Engineer: The target is a 2OG-Fe(II) oxygenase, an oxidoreductase from Myxococcia. Its sequence is: MMIESPQVSQLAEGVFAVPNFLSAARCAELIAYAEKQGFEAAKVGSSGKHMKMEHLRNNARRIEDRPVLAQELWPALQPHVPDEYFGCRPNGLNERFRFYRYREGERFGWHADGAYRRPNGEESIYTLLIYLNEGYVGGETSFKEVEVVPQTGLAVFFLHKKEHRGCELVEGVKYVLRSDIMATRPTWKR

The starting design, a 64-residue minibinder, is: DDFFGIYPVLEFKSGKRISLSIKELFERFKKVFPKEGENVSFEDFLENFDKYMDLLSKKEKLVQ

Co-folded model of the target and the binder:
């Protein structure tokens, strides 16, 4: 009997990878869903006007709350996540998912991520990326000291503070699913 | 908002790097351009982000 055991790898301090986290079939379903629903440019402000921030990024995205997906993915991810970070204990995923699509010439410049804080005091500590496809040219995720070559179903999670970028897609199309790993705060930090 | 959870990295031609929230970038713009910044609201900054980032990049000698 063959037992398949996904293994977490630490690629750099605060950067972790889980190969084959999602099946190719599941990734294809998520891509098809996102394309059917549509991608859109970023919005800013109360006026509802669309704004472009080309200095920062020019890829497309779709933002959608998907609590059922978060509940599906967390139990599969949890065994690979460190038990704590400075007293904060991971306990779930942000239900607000972002689907990113990169076409030729599109990229996401160097940045760090902000935390999401729930009204109940939970706060995210890791960004989670799941690469939904492969076979394109370019589109690596770069950190200062390591570069991730996307593979279908690869999950990468990293501390929000880690500077990273989505490298320019040269040929093909790239799809990424993003969430955050949520954590409880320890009582002594209040 | 798509942009409030993102901390762009400014890289100076000297090699120095800092990461700032969009709001901190706005405050930095007003500090670097005090006269022009008096007439720029945060919403104007967001609506014309690339314009203001071009100005900031040239003035502060950032890597593009």
């Amino acid at each position: 009997m063959m037992i398949e055991s996904p293994q977490v790898s630490q690629l750099a301090e605060g950067v972790f990878a889980v190969p084959n986290f999602l099946s190719a079939a599941r990734c294809a379903e998520l891509i098809a869903y996102a394309e059917k629903q549509g991608f859109e440019a970023a919005k800013v402000g109360s006026s509802g006007k669309h704004m472009k921030m080309e200095h920062l990024r020019n890829n497309a995205r779709r933002i959608e709350d998907r609590p059922v997906l978060a509940q599906e993915l967390w139990p599969a991810l949890q065994p690979h996540v460190p038990d704590e970070y400075f007293g904060c204990r991971p306990n779930g995923l942000n239900e607000r998912f972002r689907f990113y699509r990169y076409r030729e010439g599109e990229r996401f410049g160097w940045h760090a991520d902000g935390a999401y804080r729930r009204p109940n005091g939970e706060e995210s500590i890791y960004t989670l990326l799941i690469y939904l496809n492969e076979g394109y040219v370019g589109g690596e995720t770069s950190f200062k000291e390591v570069e991730v070559v996307p593979q279908t179903g690869l999950a990468v999670f990293f501390l929000h503070k880690k500077e990273h970028r989505g490298c320019e897609l040269v040929e093909g199309v790239k799809y990424v699913l993003r969430s955050d790993i949520m954590a409880t705060r320890p009582t002594w930090k209040r | 908002d798509d942009f409030f959870g993102i901390y762009p990295v400014l890289e100076f031609k000297s090699g120095k790097r800092i990461s700032l929230s969009i709001k901190e970038l706005f405050e930095r713009f007003k500090k670097v351009f005090p006269k022009e910044g008096e007439n720029v609201s945060f919403e104007d900054f967001l609506e014309n982000f690339d314009k203001y980032m071009d100005l900031l990049s040239k003035k502060e000698k950032l890597v593009q």

Where does it sit?

Analyst: On a surface of strands and loops. Its first strand hydrogen-bonds along the target backbone around Trp110 and Ala112, its second helix lies against target Met51, Met53 and His55, and its N-terminal loop reaches target Arg57 and Arg61. All structures and binding outcomes here are predicted, not measured.

Engineer: Each mutant is compared with the parent sequence, the best design so far. Take G5I+E43I+F49L. Binder loop residue Gly5 shares a backbone hydrogen bond with target Gly114. In the second helix, Glu43 has no steady partner and Phe49 touches target Met53. Does the mutant attach better?

Analyst: No, it is predicted to attach far less well. No reliable pose emerges, so the loss cannot be traced to any one mutation.

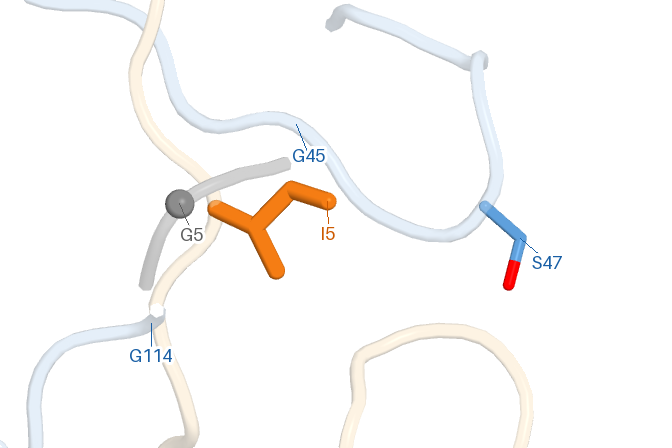
G5I near target Gly45, Ser47 and Gly114, with old side chains in gray, new ones in orange and target residues in blue. Each close-up shows one of several predicted models, with close polar atoms joined by dashes; the description keeps to bonds found in a majority of the models.

Engineer: Tyr7, in the binder's first strand, pairs with the backbone of target Ala112 and rests against Ala112, Asp113 and Gly114. Would Y7F bind less well?

Analyst: No, about as well in the prediction. Phenylalanine keeps those contacts, suggesting the hydroxyl adds little.

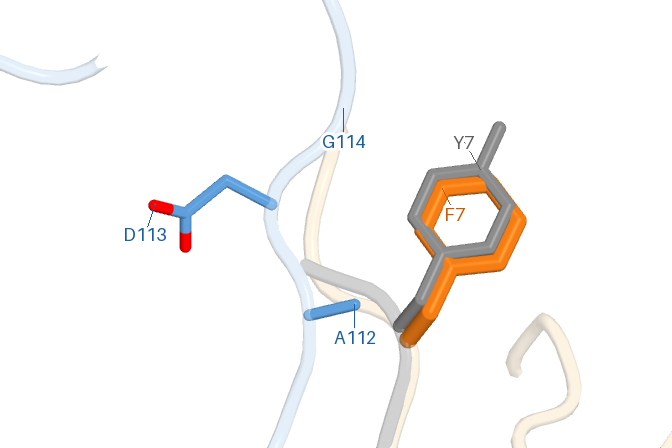
Y7F beside target Ala112, Asp113 and Gly114.

Engineer: Binder loop residue Asp2 forms salt bridges with target Arg57 and Arg61, touches Ala42 and hydrogen-bonds to the Lys43 backbone. Can D2E out-bind the parent sequence?

Analyst: No, the prediction is a tie. The pose shifts and the glutamate only grazes target Ser46. The contacts don't explain why losing the bridges costs so little.

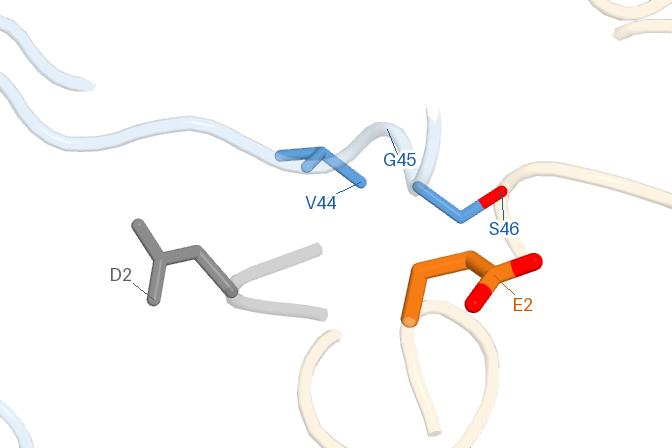
D2E near target Val44, Gly45 and Ser46, with the old binder laid onto the new pose.

Engineer: G5E+V9I+F49Y revisits binder Gly5 and Phe49 and alters first-strand Val9, which pairs with the backbone of target Trp110 and touches Trp110, His111 and Glu163. Does it weaken or strengthen binding?

Analyst: It weakens predicted binding. The binder cannot be placed with confidence, and the three effects cannot be separated.

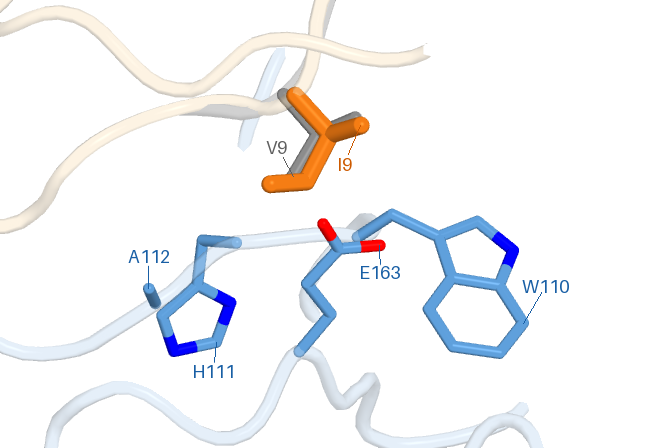
V9I with target Trp110, His111, Ala112 and Glu163.

Engineer: Glu47, in the binder's second helix, leans on target Met51. Does the binder attach better after E47W?

Analyst: No, it is modelled to attach about as before. Tryptophan spreads over target Lys49, His50 and Met51, so broader contact alone seems insufficient here.

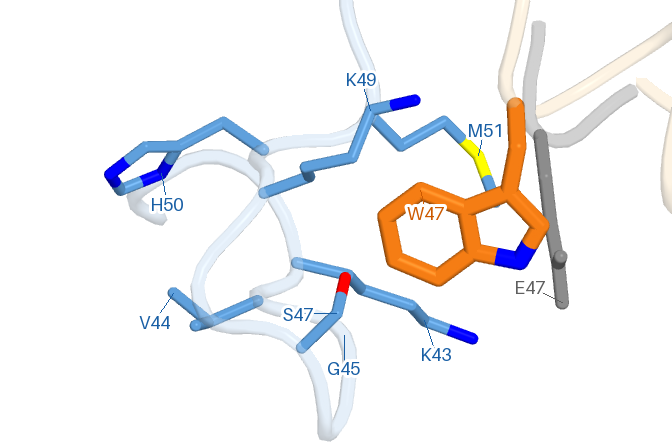
E47W with target Lys49, His50 and Met51.

Engineer: On the same helix, Asp54 hydrogen-bonds to target His55. Would D54T bind less well?

Analyst: No, it is expected to bind about as well. Threonine keeps that bond, and binder Asp50 gains one to the same histidine. A neutral polar group apparently suffices.

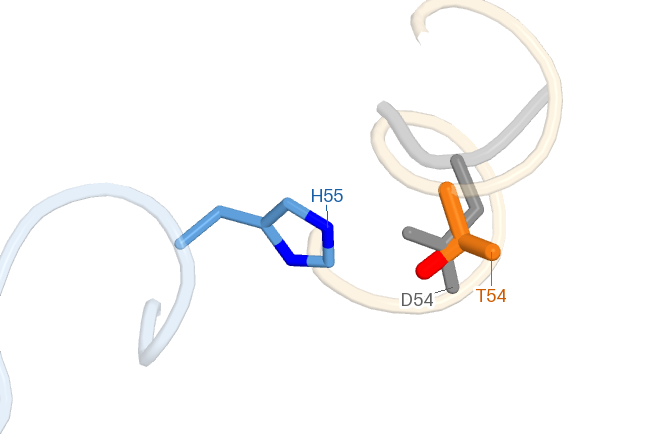
D54T beside target His55.

Engineer: The binder's own Met53, also in that helix, lies against target His55. Can M53F out-bind the parent sequence?

Analyst: No, it ties in the prediction. The ring still meets target His55, probably doing the same nonpolar job. Binder Asp1 and Phe3 pick up target Val44 and Arg57, respectively, without evident benefit.

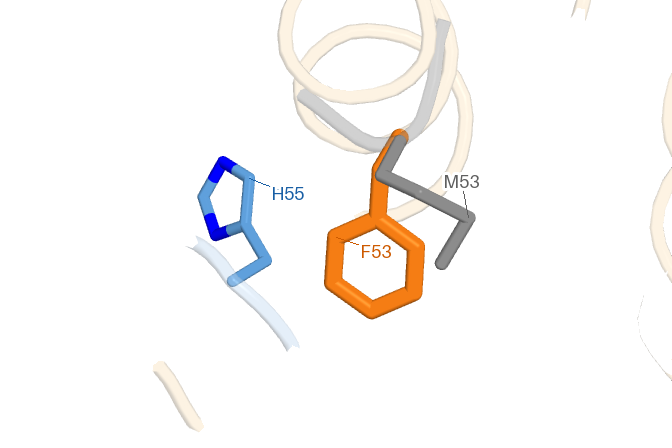
M53F beside target His55.

Engineer: D2H+R17W+E47R changes binder Asp2 by the target arginines, Glu47 by target Met51, and second-strand Arg17, which forms a salt bridge with target Glu163. Is binding weakened or strengthened?

Analyst: Greatly weakened, by prediction, with no dependable pose. Removing charged partners at two patches while reversing another charge may be too much, but no mutation is isolated.

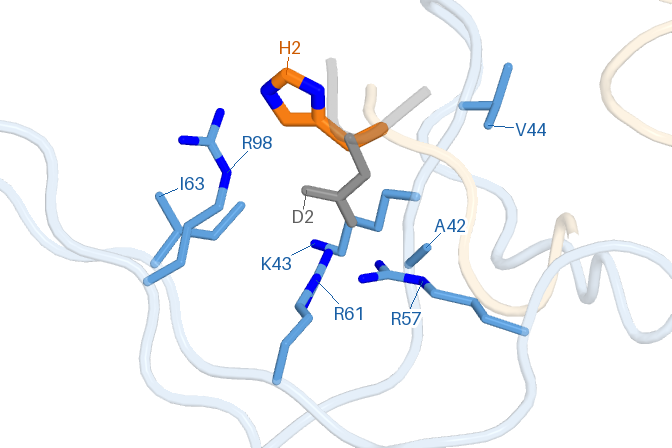
D2H near target Arg57, Arg61 and Arg98, with the mutant laid onto the earlier design's pose.

Engineer: Binder loop residue Phe3 touches target Ala42, Val44 and Met53. Does F3Y attach better?

Analyst: No, predicted attachment is about as before. Tyrosine keeps only target Val44, which suggests the ring's other contacts contribute little.

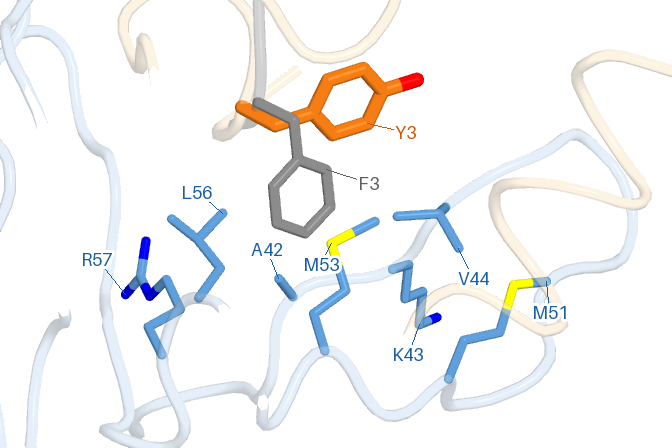
F3Y with target Ala42, Val44 and Met53.

Engineer: E43S+E47K+D50E alters the binder's second helix. Glu43 lacks a steady contact and Glu47 meets target Met51, while Asp50 nestles against target Met53, Glu54 and His55, hydrogen-bonding to the backbone of the latter two. Would this bind less well?

Analyst: Yes, far less well in the prediction, and its placement is uncertain. Backbone bonds demand precise reach, so glutamate may be too long, though the other mutations' charge changes could also matter.

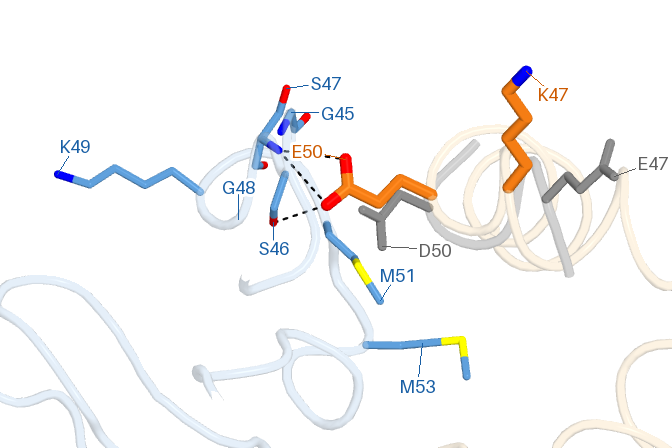
D50E and E47K near target Lys49, Met51 and Met53.

Engineer: F3I replaces the binder ring that touches target Ala42, Val44 and Met53. Can it out-bind the parent sequence?

Analyst: Yes, it is predicted to, and it becomes the parent sequence. Isoleucine keeps only target Met53. Binder Asp2 trades packing against target Arg61 for Ile63, and binder Phe49 gains target His55. The smaller, branched side chain may let its neighbours settle better.

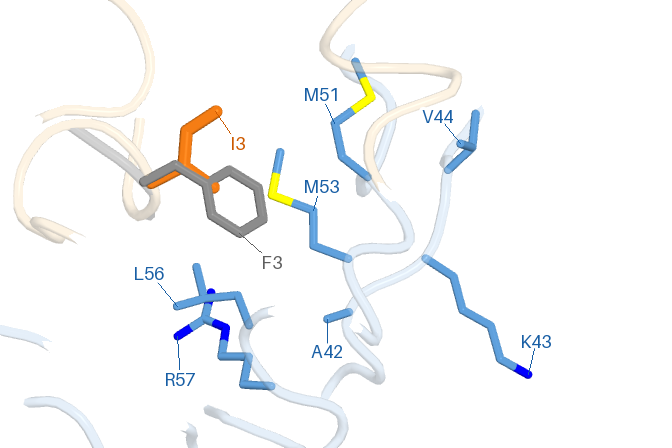
F3I with target Ala42, Val44 and Met53.

Engineer: Leu46, in the binder's second helix, now rests on target Met53. Does L46V weaken or strengthen binding?

Analyst: It weakens computed binding. Valine still touches that methionine, but it is shorter and less suited to a helix, either of which might account for the loss.

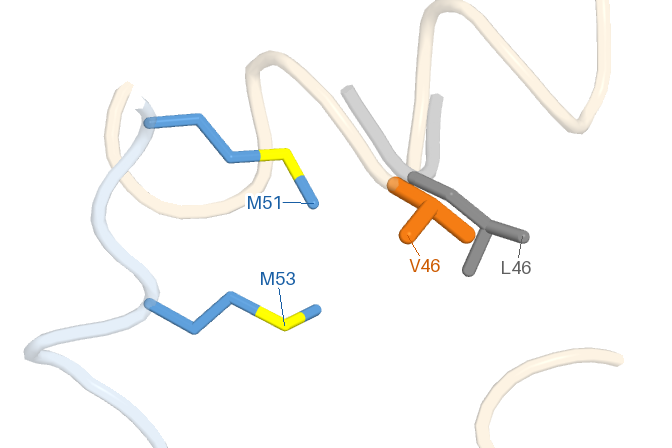
L46V with target Met51 and Met53.

Engineer: Consider D1S+I3L+Y7N. Binder Asp1, at the loop's tip, has a salt bridge to target Arg96, Ile3 meets target Met53, and Tyr7 covers target Ala112 through Gly114. Does the mutant attach better?

Analyst: No, it is predicted to attach less well. Binder Ser1 and Leu3 find no steady partners, and Asn7 retains only its backbone bond and packing with target Ala112. Binder Asp2 also loses its bridge to target Arg57, and Phe49 leaves target His55. Several losses may add up.

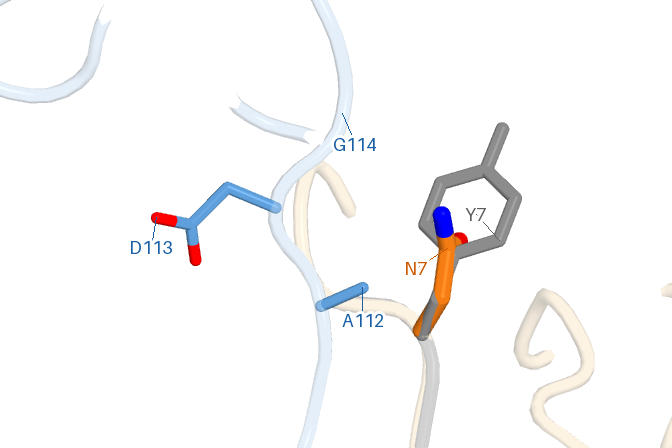
Y7N beside target Ala112, Asp113 and Gly114.

Engineer: Binder Asp2 now bridges to target Arg57, Arg61 and Arg98, Val9 pairs with target Trp110, and loop residue Glu38 has no steady contact. Would D2E+V9I+E38G bind less well?

Analyst: Yes, less well by prediction. Binder Glu2 loses target Arg98 but holds the other arginines, Ile9 keeps valine's contacts, and Gly38 gains none. The missing bridge could matter, as could a floppier loop.

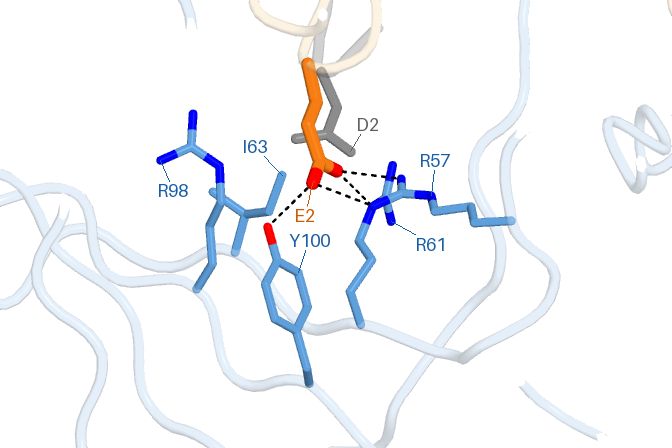
D2E with target Arg57, Arg61, Ile63 and Arg98.

Engineer: Ser19, in the binder's second strand, just brushes target Ala112. Can S19V out-bind the parent sequence?

Analyst: Yes, in the prediction it can, and it is carried forward with F3I. Valine lies against target Glu163. It favors strands and offers more nonpolar surface, and both may help.

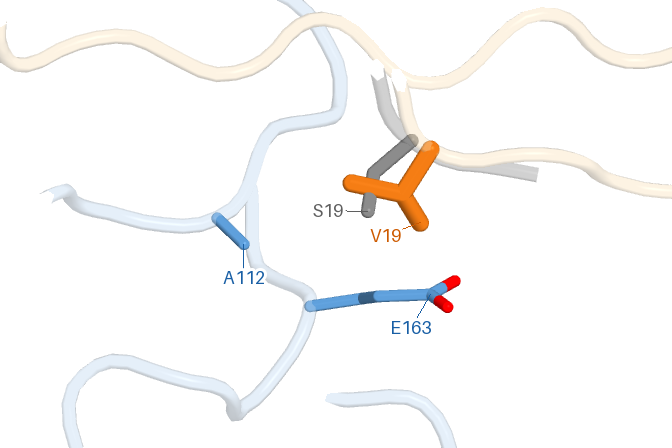
S19V with target Ala112 and Glu163.

Engineer: Binder Gly5 has its backbone bond to target Gly114, first-helix Ile22 grazes target Leu56, and loop residue Phe33 has no steady contact. Does G5Q+I22F+F33L weaken or strengthen binding?

Analyst: It strengthens predicted binding, and all three join the parent sequence. Binder Gln5 keeps the backbone bond, Phe22 reaches target Val44 and Met53, and Leu33 remains unengaged. Binder Asp1 gains a backbone bond to target Gly45 and a bridge to Arg98, while binder Ile6 and Pro8 lose target Phe108 and Leu56, respectively. An aromatic ring covering a nonpolar patch is a plausible reason, but its share is not isolated.

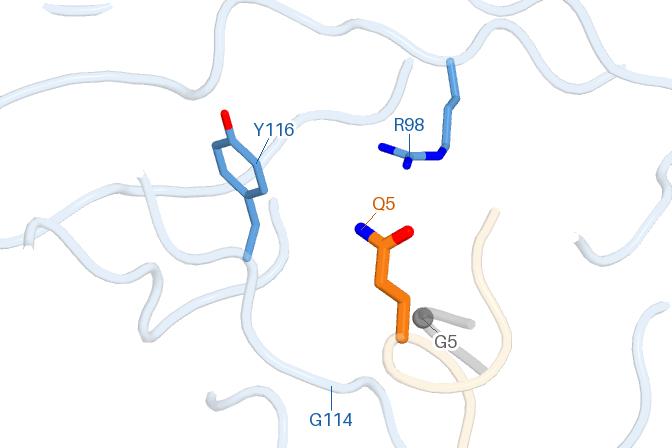
G5Q with target Arg98, Gly114 and Tyr116.

Engineer: In the binder's second helix, Leu46 now touches target Met51 and Met53, Phe49 touches target Met53 and His55, and binder Met53 meets that same histidine. Does L46I+F49L+M53Y attach better?

Analyst: No, it is modelled to attach far less well. Binder Ile46 loses steady contact and Leu49 keeps only target Met53, although Tyr53 touches target Met53 and His55. The binder's N-terminal loop also changes partners: Asp2 gains bridges to target Arg57 and Arg61, Asp1 loses target Arg57, and Ile3 loses a backbone bond to target Gly45. The helix face probably depends on shape as well as hydrophobicity.

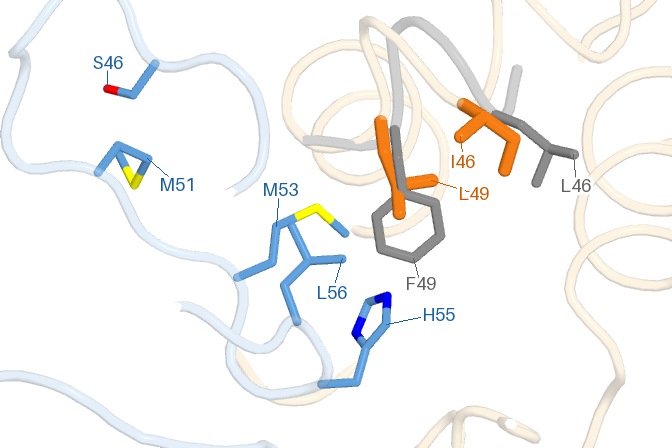
F49L and L46I with target Met51, Met53 and His55.

Engineer: Pro8, in the binder's first strand, only skims target Trp110 and His111. Would P8R bind less well?

Analyst: Yes, far less well in the prediction, with no trustworthy pose. Such light contacts don't explain that. Proline may hold the strand's shape, or a long, charged side chain may not fit.

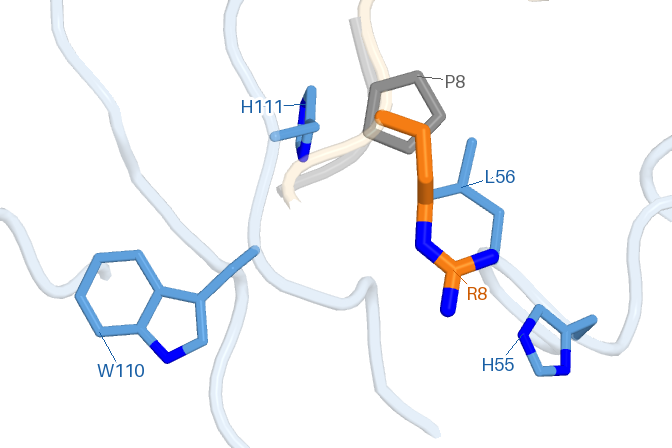
P8R with target His55, Leu56, Trp110 and His111.

Engineer: Which design is best overall?

Analyst: The one carrying F3I+G5Q+S19V+I22F+F33L. It is predicted to bind far better than the start, with a confidently modelled interface: DDIFQIYPVLEFKSGKRIVLSFKELFERFKKVLPKEGENVSFEDFLENFDKYMDLLSKKEKLVQ

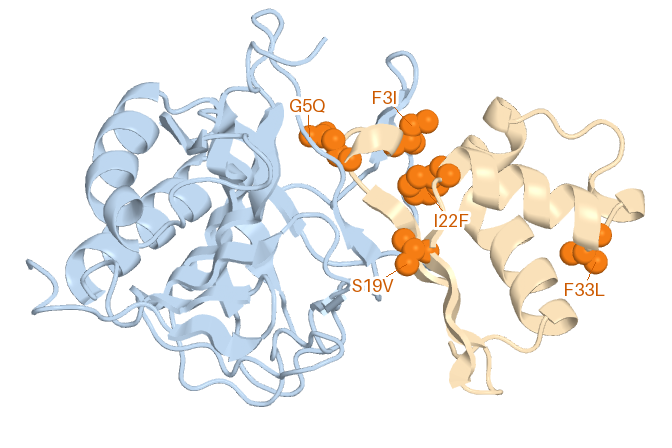
The whole final complex, with the target pale blue, the binder pale orange and side chains that differ from the start as orange spheres.

Engineer: What does this target want from a binder?

Analyst: The predictions favor backbone pairing from binder positions 5, 7 and 9 to target Gly114, Ala112 and Trp110. Either tyrosine or phenylalanine serves at 7, and position 5 need not be glycine. Nearby, binder Val9 and Val19 pack against target Glu163, while binder Arg17 supplies the opposite charge.

They also favor nonpolar cover for target Val44, Met51 and Met53, provided by binder Ile3, Phe22, Leu46 and Phe49. Binder Asp50 bonds to the backbone of target Glu54 and His55, and an acidic binder N-terminus faces target Arg57, Arg61 and Arg98, through Asp1 in the best design. Binder positions 47, 53 and 54 accept tryptophan, phenylalanine and threonine, respectively, without gain.

The clearest things to avoid in the binder are arginine in place of Pro8 and valine in place of Leu46, since each lowers predicted binding on its own. Replacing Arg17, Phe49 or Asp50, or giving up the ring at 7, also looks risky, though that evidence comes only from combined mutations.